# Designing a minibinder against bacterial gluconokinase

Target, gluconokinase: MGEGLRGAGGRSRAPTVIVVMGVSGSGKSTIGRSLAARLGWEYVEGDDFHPPRNIAKMRSGAPLGASDRRPWMDRLDAWIRSRLAEGRPGVLACSALKRDDRDRLAGDRADVAIVYLDGDRDLIARRMHARVGHFFDADLLDSQFRELEPPASDEDVLSVSVAGSPQVITDDIVAALTTSASDPPDPPHPSDPKGPATG

Starting binder, 86 residues: LSSGKKITRKNGIRAVQMLLMQAFERGQPVPLKEVMDSIKEILDSAEDSGSEAVKKAYEKALELYKKGAPAIEILKSVIEELRKGQ

Predicted complex (target, then binder):
Amino acid sequence: MGEGLRGAGGRSRAPTVIVVMGVSGSGKSTIGRSLAARLGWEYVEGDDFHPPRNIAKMRSGAPLGASDRRPWMDRLDAWIRSRLAEGRPGVLACSALKRDDRDRLAGDRADVAIVYLDGDRDLIARRMHARVGHFFDADLLDSQFRELEPPASDEDVLSVSVAGSPQVITDDIVAALTTSASDPPDPPHPSDPKGPATG
Amino acid sequence: LSSGKKITRKNGIRAVQMLLMQAFERGQPVPLKEVMDSIKEILDSAEDSGSEAVKKAYEKALELYKKGAPAIEILKSVIEELRKGQ
């Protein structure tokens, strides 16, 4: 087992959709892209699914409330359902701080996995300070942690510490979520088309 | 369409700081046009949108944008200018 993993990591099947969640600054986009690249999967930013009304409110400086999040979650859920229906795997980066939102995205669907980037508040604050200096507002990070409903022990969520490098974190996630039922296929030869497996 | 709702200088700074946090989270180049549109909407909504600090904030943001500066640098410059006179 890789260091920094907690939760229900022994899945019986590889998921079709992985949702990478956590507070702002936890590395959702970095890890989500790394994970998608490693798996050869599509990657989407959850924030890109906001309806135009939410975008207009954010641009005016107005905060988003629960009623704003509902249609956003509906769009994310629709994307997830399309992946599952088509068998086309994907990674979604979404804060998903509220349990109701996580239930909306994963629910009882065993082929949707949620990965929680479990970051210490002070570690995340130090990382943000290193990049953006005195422009960082700790109150904004604190509000993220106040909004966060950490995954409960009865949730099927893989918790991963953000203390390691992106490569290590990605390796740990892949190992935990894609326990092999068979050997990986040989990489394709540059001159060979991808074909059915032969014994 | 303008909402007619105005925001304080403090809330404008917080809105730009939220954009900065989002840019940091993404960790790769964000669409700069969208960043500039968001900056303009925030600054136009300010109660003191005609002030020197607000005008200078947009002027510096636009200057950096034309030079191809990263989103984080543009957003920092806006916060810096808005803090003058606080």
């Amino acid at each position: 087992m890789g260091e920094g993993l907690r939760g229900a990591g022994g899945r019986s099947r590889a998921p079709t959709v992985i949702v990478v969640m956590g507070v702002s600054g936890s590395g959702k986009s970095t890890i989500g892209r790394s994970l998608a690249a490693r798996l050869g999967w599509e990657y989407v930013e959850g924030d890109d699914f906001h309806p135009p009304r939410n975008i207009a409110k954010m641009r005016s400086g107005a905060p988003l409330g629960a009623s704003d999040r509902r249609p956003w979650m509906d769009r994310l859920d629709a994307w997830i359902r399309s992946r599952l229906a088509e068998g086309r795997p994907g990674v979604l980066a979404c804060s998903a701080l509220k349990r109701d939102d996580r239930d909306r995205l994963a629910g009882d669907r065993a082929d949707v996995a949620i990965v929680y980037l479990d970051g210490d508040r002070d570690l995340i604050a130090r990382r943000m300070h290193a990049r953006v200096g005195h422009f960082f507002d700790a109150d904004l990070l604190d509000s993220q942690f106040r909004e966060l409903e950490p995954p409960a022990s009865d949730e099927d969520v893989l918790s991963v510490s953000v203390a390691g490098s992106p490569q290590v974190i990605t390796d740990d996630i892949v190992a935990a979520l894609t326990t092999s039922a068979s050997d990986p296929p040989d990489p394709p030869h540059p001159s060979d088309p991808k074909g059915p497996a032969t014994g | 369409l303008s909402s007619g709702k105005k925001i304080t200088r403090k809330n404008g700074i917080r809105a730009v700081q939220m954009l900065l946090m989002q840019a940091f989270e993404r960790g790769q180049p964000v669409p700069l046009k969208e960043v500039m549109d968001s900056i303009k909407e925030i600054l136009d909504s300010a109660e003191d949108s005609g002030s020197e600090a607000v005008k200078k904030a947009y002027e510096k943001a636009l200057e950096l944008y034309k030079k191809g500066a990263p989103a984080i640098e543009i957003l920092k410059s806006v916060i810096e200018e808005l803090r003058k006179g606080q």

The site centred on the target's glycine-rich loop around Gly25 and a neighbouring surface formed by Met128, Val132, Phe135 and Leu140. Binder helix 1 ran across both, helix 4 met Phe135, and helix 2 reached Arg59. Every structure here was computed, and every outcome came from comparing predicted interfaces, so nothing was measured. Each trial modified the working design, meaning the best one so far.

## The glycine-rich loop and the Phe135 patch

Trial 1 made Glu25Tyr. The binder's glutamate had hydrogen-bonded to the target backbone at Gly25, Ser26, Lys28 and Ser29 and formed a salt bridge with Lys28. The variant ranked far worse, and the model could not place it reliably. A carboxylate suits a cluster of backbone NH groups beside a lysine, and a bulky neutral ring probably could not stand in for it.

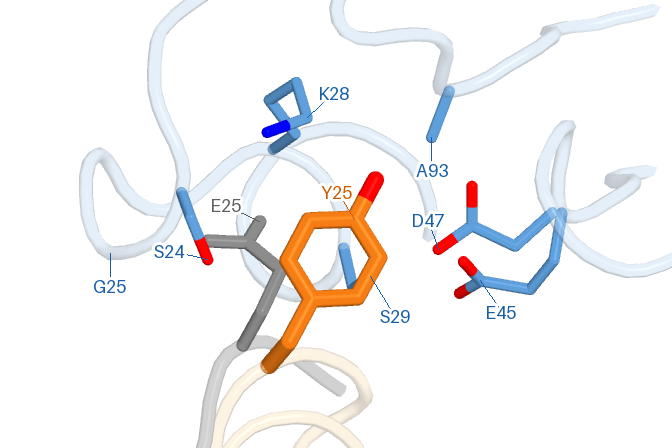
Glu25Tyr near target Gly25, Lys28 and Ser29, with the old side chain gray, the new one orange and target residues blue. The close-ups each come from a single predicted structure, whose polar contacts are dashed; the text follows the consensus of the predictions, so the two can differ.

Trial 2 combined Lys76Arg and Glu80Asn in helix 4. Lys76 had packed against target Val132 and Phe135, while Glu80 only grazed Phe135. The pair came out behind in the prediction. Both new residues touched Phe135, and Arg76 hydrogen-bonded to the Arg131 backbone but left Val132. Binder Glu25 also lost contact with Ser26 and Gly27, so the new interactions may not have repaid those lost.

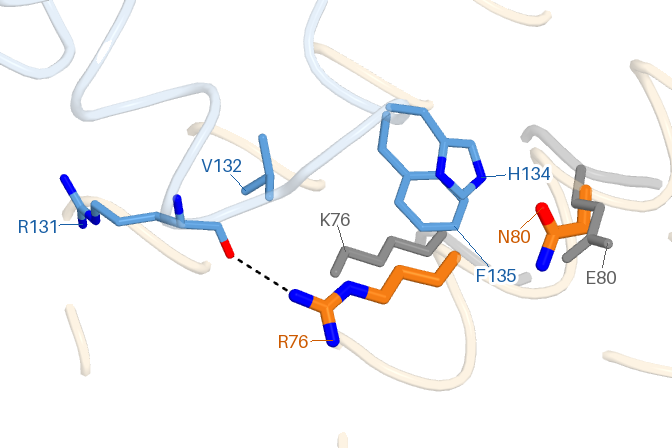
Lys76Arg and Glu80Asn beside target Arg131, Val132 and Phe135.

Trial 3 paired Glu25Lys with Lys76Gly, replacing the loop-bound glutamate and the lysine lying on Val132 and Phe135. A large predicted loss followed, with no dependable binding mode. A positive charge beside target Lys28 was a likely cause, although glycine also removed packing and may have loosened helix 4.

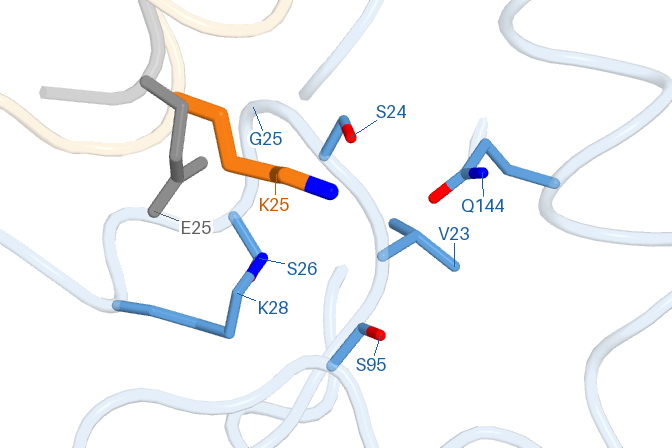
Glu25Lys, laid onto the earlier design's pose, near target Gly25, Ser26 and Lys28.

## Around Leu140 and Phe135

Trial 4 introduced Met18Val, where the binder's methionine had rested on target Leu140. It ranked better and became the working design. Valine touched the same leucine, so the contacts did not explain the gain. A compact, less flexible hydrophobic group may simply have fitted more easily.

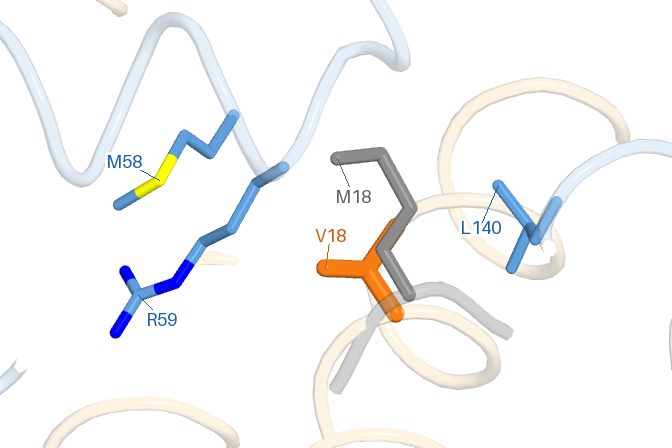
Met18Val beside target Met58, Arg59 and Leu140.

Trial 5 made Gln17Arg and Arg83Glu. Gln17 had hydrogen-bonded to the backbone of target Phe135 and touched Asp137, and Arg83 had hydrogen-bonded to His134. This variant fell far behind in the prediction. Arg17 preserved the glutamine's contacts, but Glu83 made no lasting ones, and binder Met21 slipped off Ser24 and Leu141. Losing the His134 bonds may have contributed, though neither substitution was tested alone.

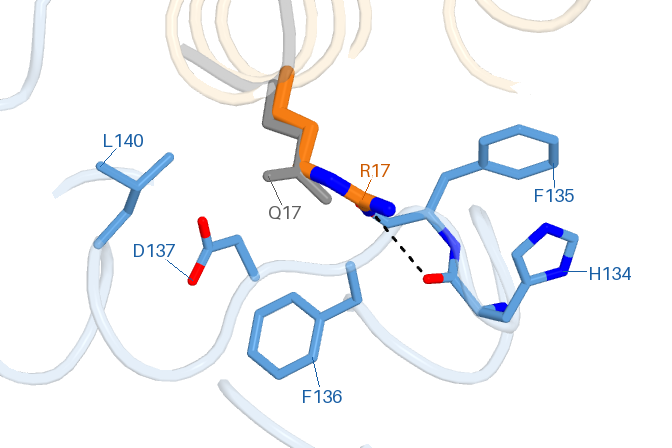
Gln17Arg beside target His134, Phe135 and Asp137.

Trial 6 combined Val18Asp and Lys76Ser, at residues that had packed against target Leu140 and against Val132 and Phe135, respectively. The result was a predicted loss. Asp18 hardly reached Met58 and Leu140, Ser76 retained only Phe135, and binder Arg14 lost its salt bridge to Asp137. Short polar side chains probably covered these nonpolar surfaces poorly.

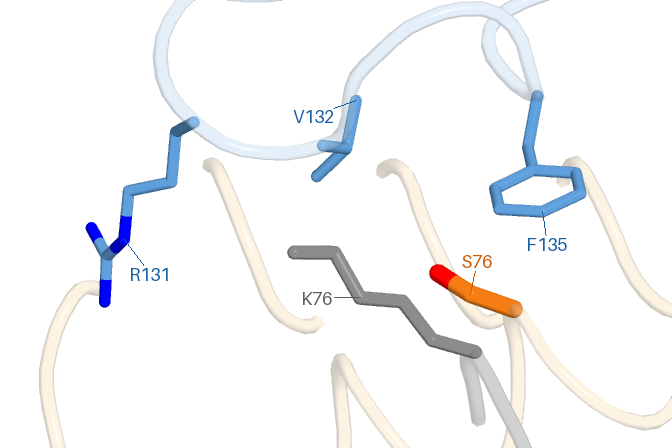
Lys76Ser near target Arg131, Val132 and Phe135.

Trial 7 made Gly27Tyr and Ile79Lys. The binder's Gly27, in the loop after helix 1, had brushed target Arg33, and Ile79 had packed against Phe135. The variant ranked far worse and had no trustworthy placement. Tyrosine could have strained a turn that needed glycine, or lysine could have disrupted the hydrophobic contact.

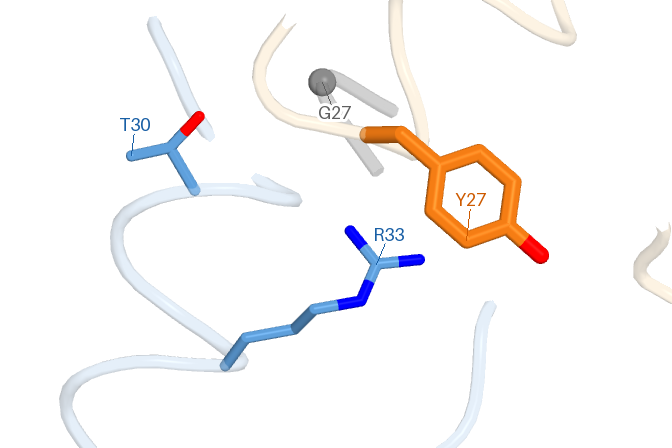
Gly27Tyr near target Thr30 and Arg33.

## The Met128 surface and the adjoining loop

Trial 8 combined Met21Phe and Pro29Asn. Met21 had sat among target Ser24, Met128, Leu140 and Leu141, whereas Pro29 had no persistent contact. The pair came out ahead in the prediction, and both substitutions were carried forward. Phe21 kept the methionine's partners and added Gln144, while Asn29 touched Arg33 and hydrogen-bonded to Glu45. Fuller packing by the ring, the new polar contact, or both could have accounted for the gain.

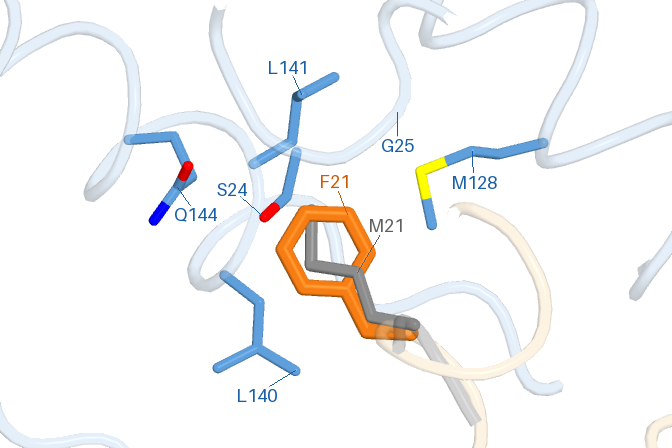
Met21Phe among target Ser24, Met128, Leu140, Leu141 and Gln144.

Trial 9 tested Glu25Gln alone. The glutamate was by then bonded to the target backbone from Gly25 through Ser29 and still paired with Lys28. The predicted loss was large. Glutamine touched Ser24 and hydrogen-bonded to Lys28 and, through its own backbone, to Ser29, but the salt bridge and the bonds to the loop's backbone were gone. Since the two side chains are nearly the same shape, this pointed to the charged carboxylate as the feature that mattered.

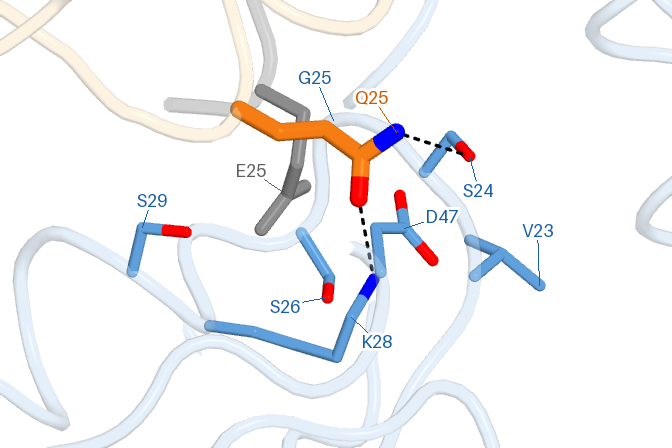
Glu25Gln near target Ser24, Gly25, Lys28 and Ser29.

Trial 10 paired Glu25Arg with Glu41Asp. These binder glutamates had formed salt bridges with target Lys28 and Arg59, respectively. The variant ranked far worse, and its position on the target was uncertain. Arginine presumably clashed in both size and charge with the loop, which left the effect of shortening residue 41 unknown.

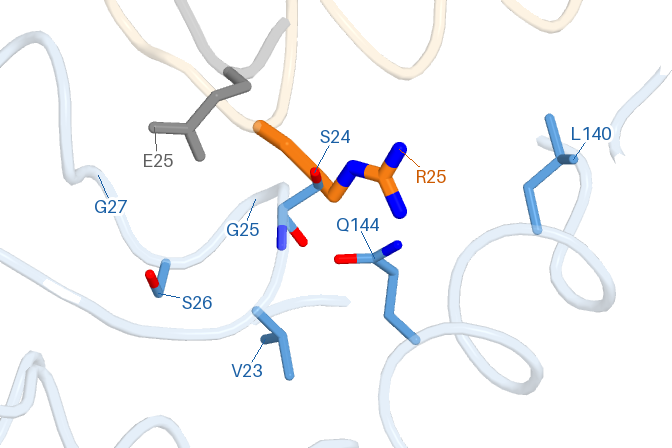
Glu25Arg, laid onto the earlier design's pose, near target Ser24, Gly25, Ser26 and Gly27.

## The Arg59 edge and the Arg131 to Phe135 flank

Trial 11 made Ala15Leu and Val18Tyr. In the working design, both old residues packed against target Arg59, and Val18 also met Leu140. The prediction put the pair far behind. Leu15 only skimmed Arg59 and Ser60, Tyr18 kept Arg59 but left Leu140, and binder Glu25 lost its hold on Gly27. The extra bulk may have nudged helix 1 out of position.

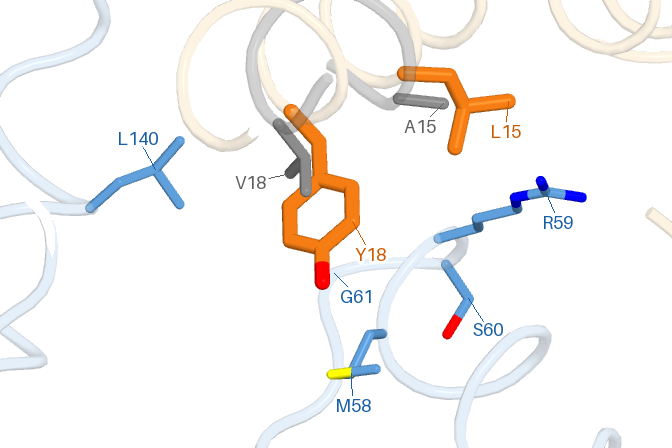
Val18Tyr and Ala15Leu near target Met58, Arg59, Ser60 and Leu140.

Trial 12 combined Phe24Leu and Arg83Tyr. Phe24 had lain against target Gly25, Arg127, Met128 and Arg131, while Arg83 now only grazed His134 and Phe135. This ranked worse. Leu24 kept Met128 and Arg131 and gained Val132 but gave up Gly25 and Arg127, and Tyr83 found no stable partner. Binder Glu25 also lost its bond to Ser26. An aromatic ring at position 24 may have spanned this surface better, though the tyrosine at 83 could share the blame.

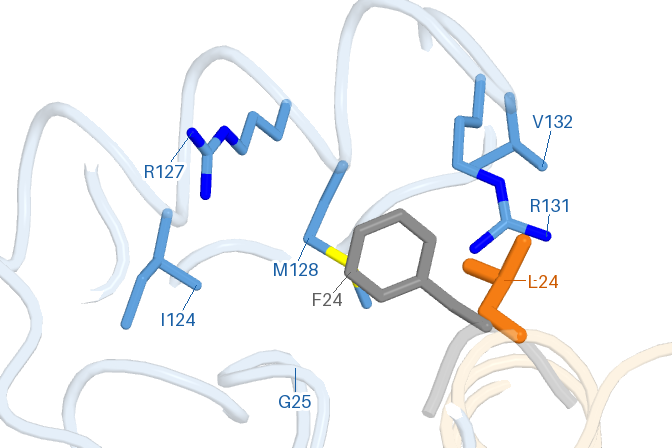
Phe24Leu near target Gly25, Arg127, Met128, Arg131 and Val132.

Trial 13 introduced Ile79Pro, replacing the isoleucine that leaned on target Phe135. It brought a large predicted loss and no convincing complex. Proline lacks the backbone NH needed within a helix, so it probably distorted helix 4 as well as reducing hydrophobic contact.

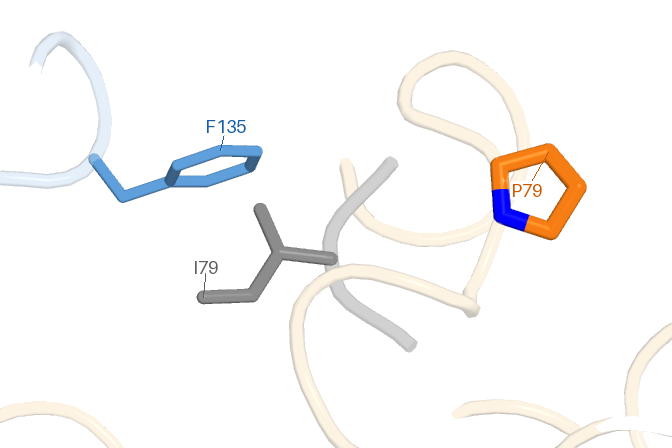
Ile79Pro, laid onto the earlier design's pose, beside target Phe135.

Trial 14 tested Val18Tyr by itself, at the valine between target Arg59 and Leu140. It ranked far worse. Tyrosine left both partners for Met58, and binder Glu25 again lost its bond to Gly27. This substitution was therefore enough to cause a large loss without Ala15Leu, probably because the ring was too big for the space.

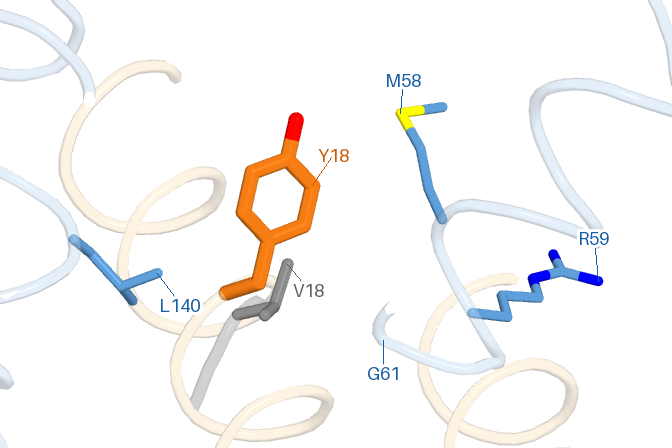
Val18Tyr near target Met58, Arg59, Gly61 and Leu140.

Trial 15 paired Phe24Tyr with Lys76Met. Phe24 had contacted target Gly25, Arg127, Met128 and Arg131, and Lys76 had contacted Val132 and Phe135. The result was a predicted gain, and both entered the working design. Tyr24 kept all its predecessor's partners except Arg127, Met76 kept the lysine's, and binder Asn29 lost its bond to Glu45. The contacts alone did not explain the improvement. Methionine may have offered lysine's reach without placing a charge on a nonpolar patch, but its share could not be separated from tyrosine's.

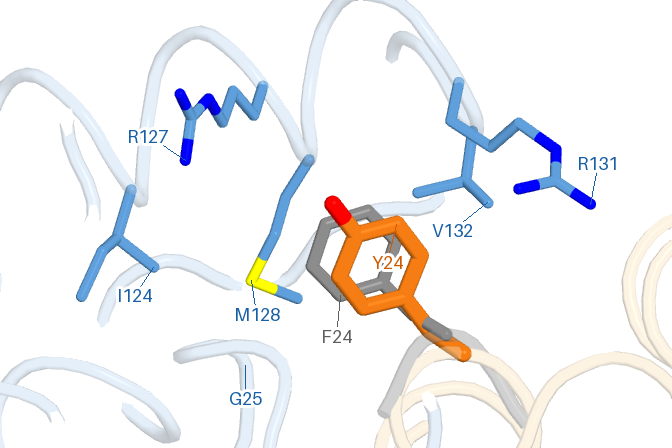
Phe24Tyr near target Gly25, Arg127, Met128 and Arg131.

Trial 16 made Phe21Val and Glu25His. Phe21 had filled the space bounded by target Ser24, Met128, Leu140, Leu141 and Gln144, and Glu25 had gripped the loop backbone and Lys28. The variant came out far behind in the prediction, with no reliable pose. Valine likely underfilled that space, while histidine could not supply a negative charge.

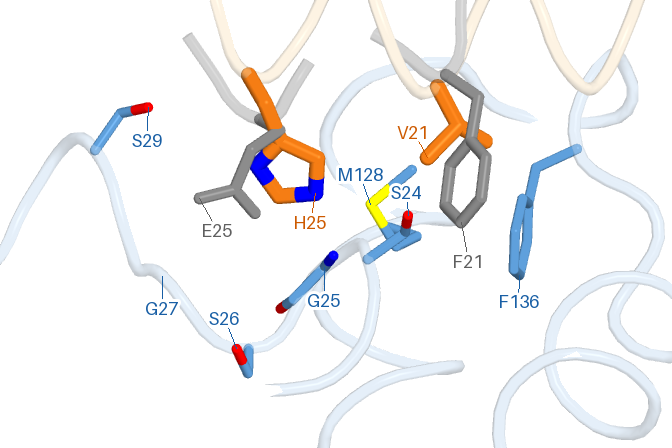
Glu25His and Phe21Val near target Ser24, Gly25, Ser29 and Met128.

## What the target asks of a binder

The best design came from trial 15 and carried Met18Val, Met21Phe, Phe24Tyr, Pro29Asn and Lys76Met. It ranked far better than the start, and its interface was predicted with confidence.

Final binder: LSSGKKITRKNGIRAVQVLLFQAYERGQNVPLKEVMDSIKEILDSAEDSGSEAVKKAYEKALELYKKGAPAIEILMSVIEELRKGQ

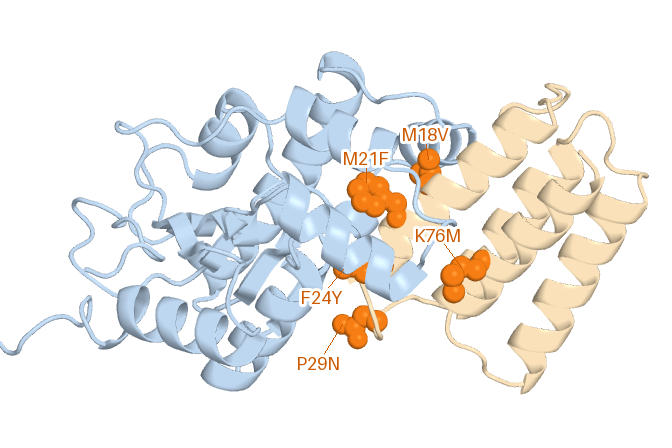
The final complex, with the target pale blue, the binder pale orange and side chains that differ from the start as orange spheres.

Above all, the predictions favored glutamate at binder position 25, facing the target's loop backbone and Lys28. Every variant without it ranked far worse, even the one with glutamine. Position 18 did best with a small hydrophobic residue against Leu140. Paired substitutions supported, less directly, aromatic rings at 21 and 24 around Met128, asparagine at 29 near Arg33, and methionine at 76 on Val132 and Phe135, with Ile79 retained beside it.

Around this core, the best design kept salt bridges from binder Arg14 to target Asp137, from Arg26 to Glu45 and Asp48, and from Glu41 to Arg59, along with Gln17's bond to the Phe135 backbone. None of these was tested in isolation. The predictions argued against removing the carboxylate at 25, crowding position 18, putting proline at 79 and, more tentatively, placing short polar residues on the hydrophobic patches.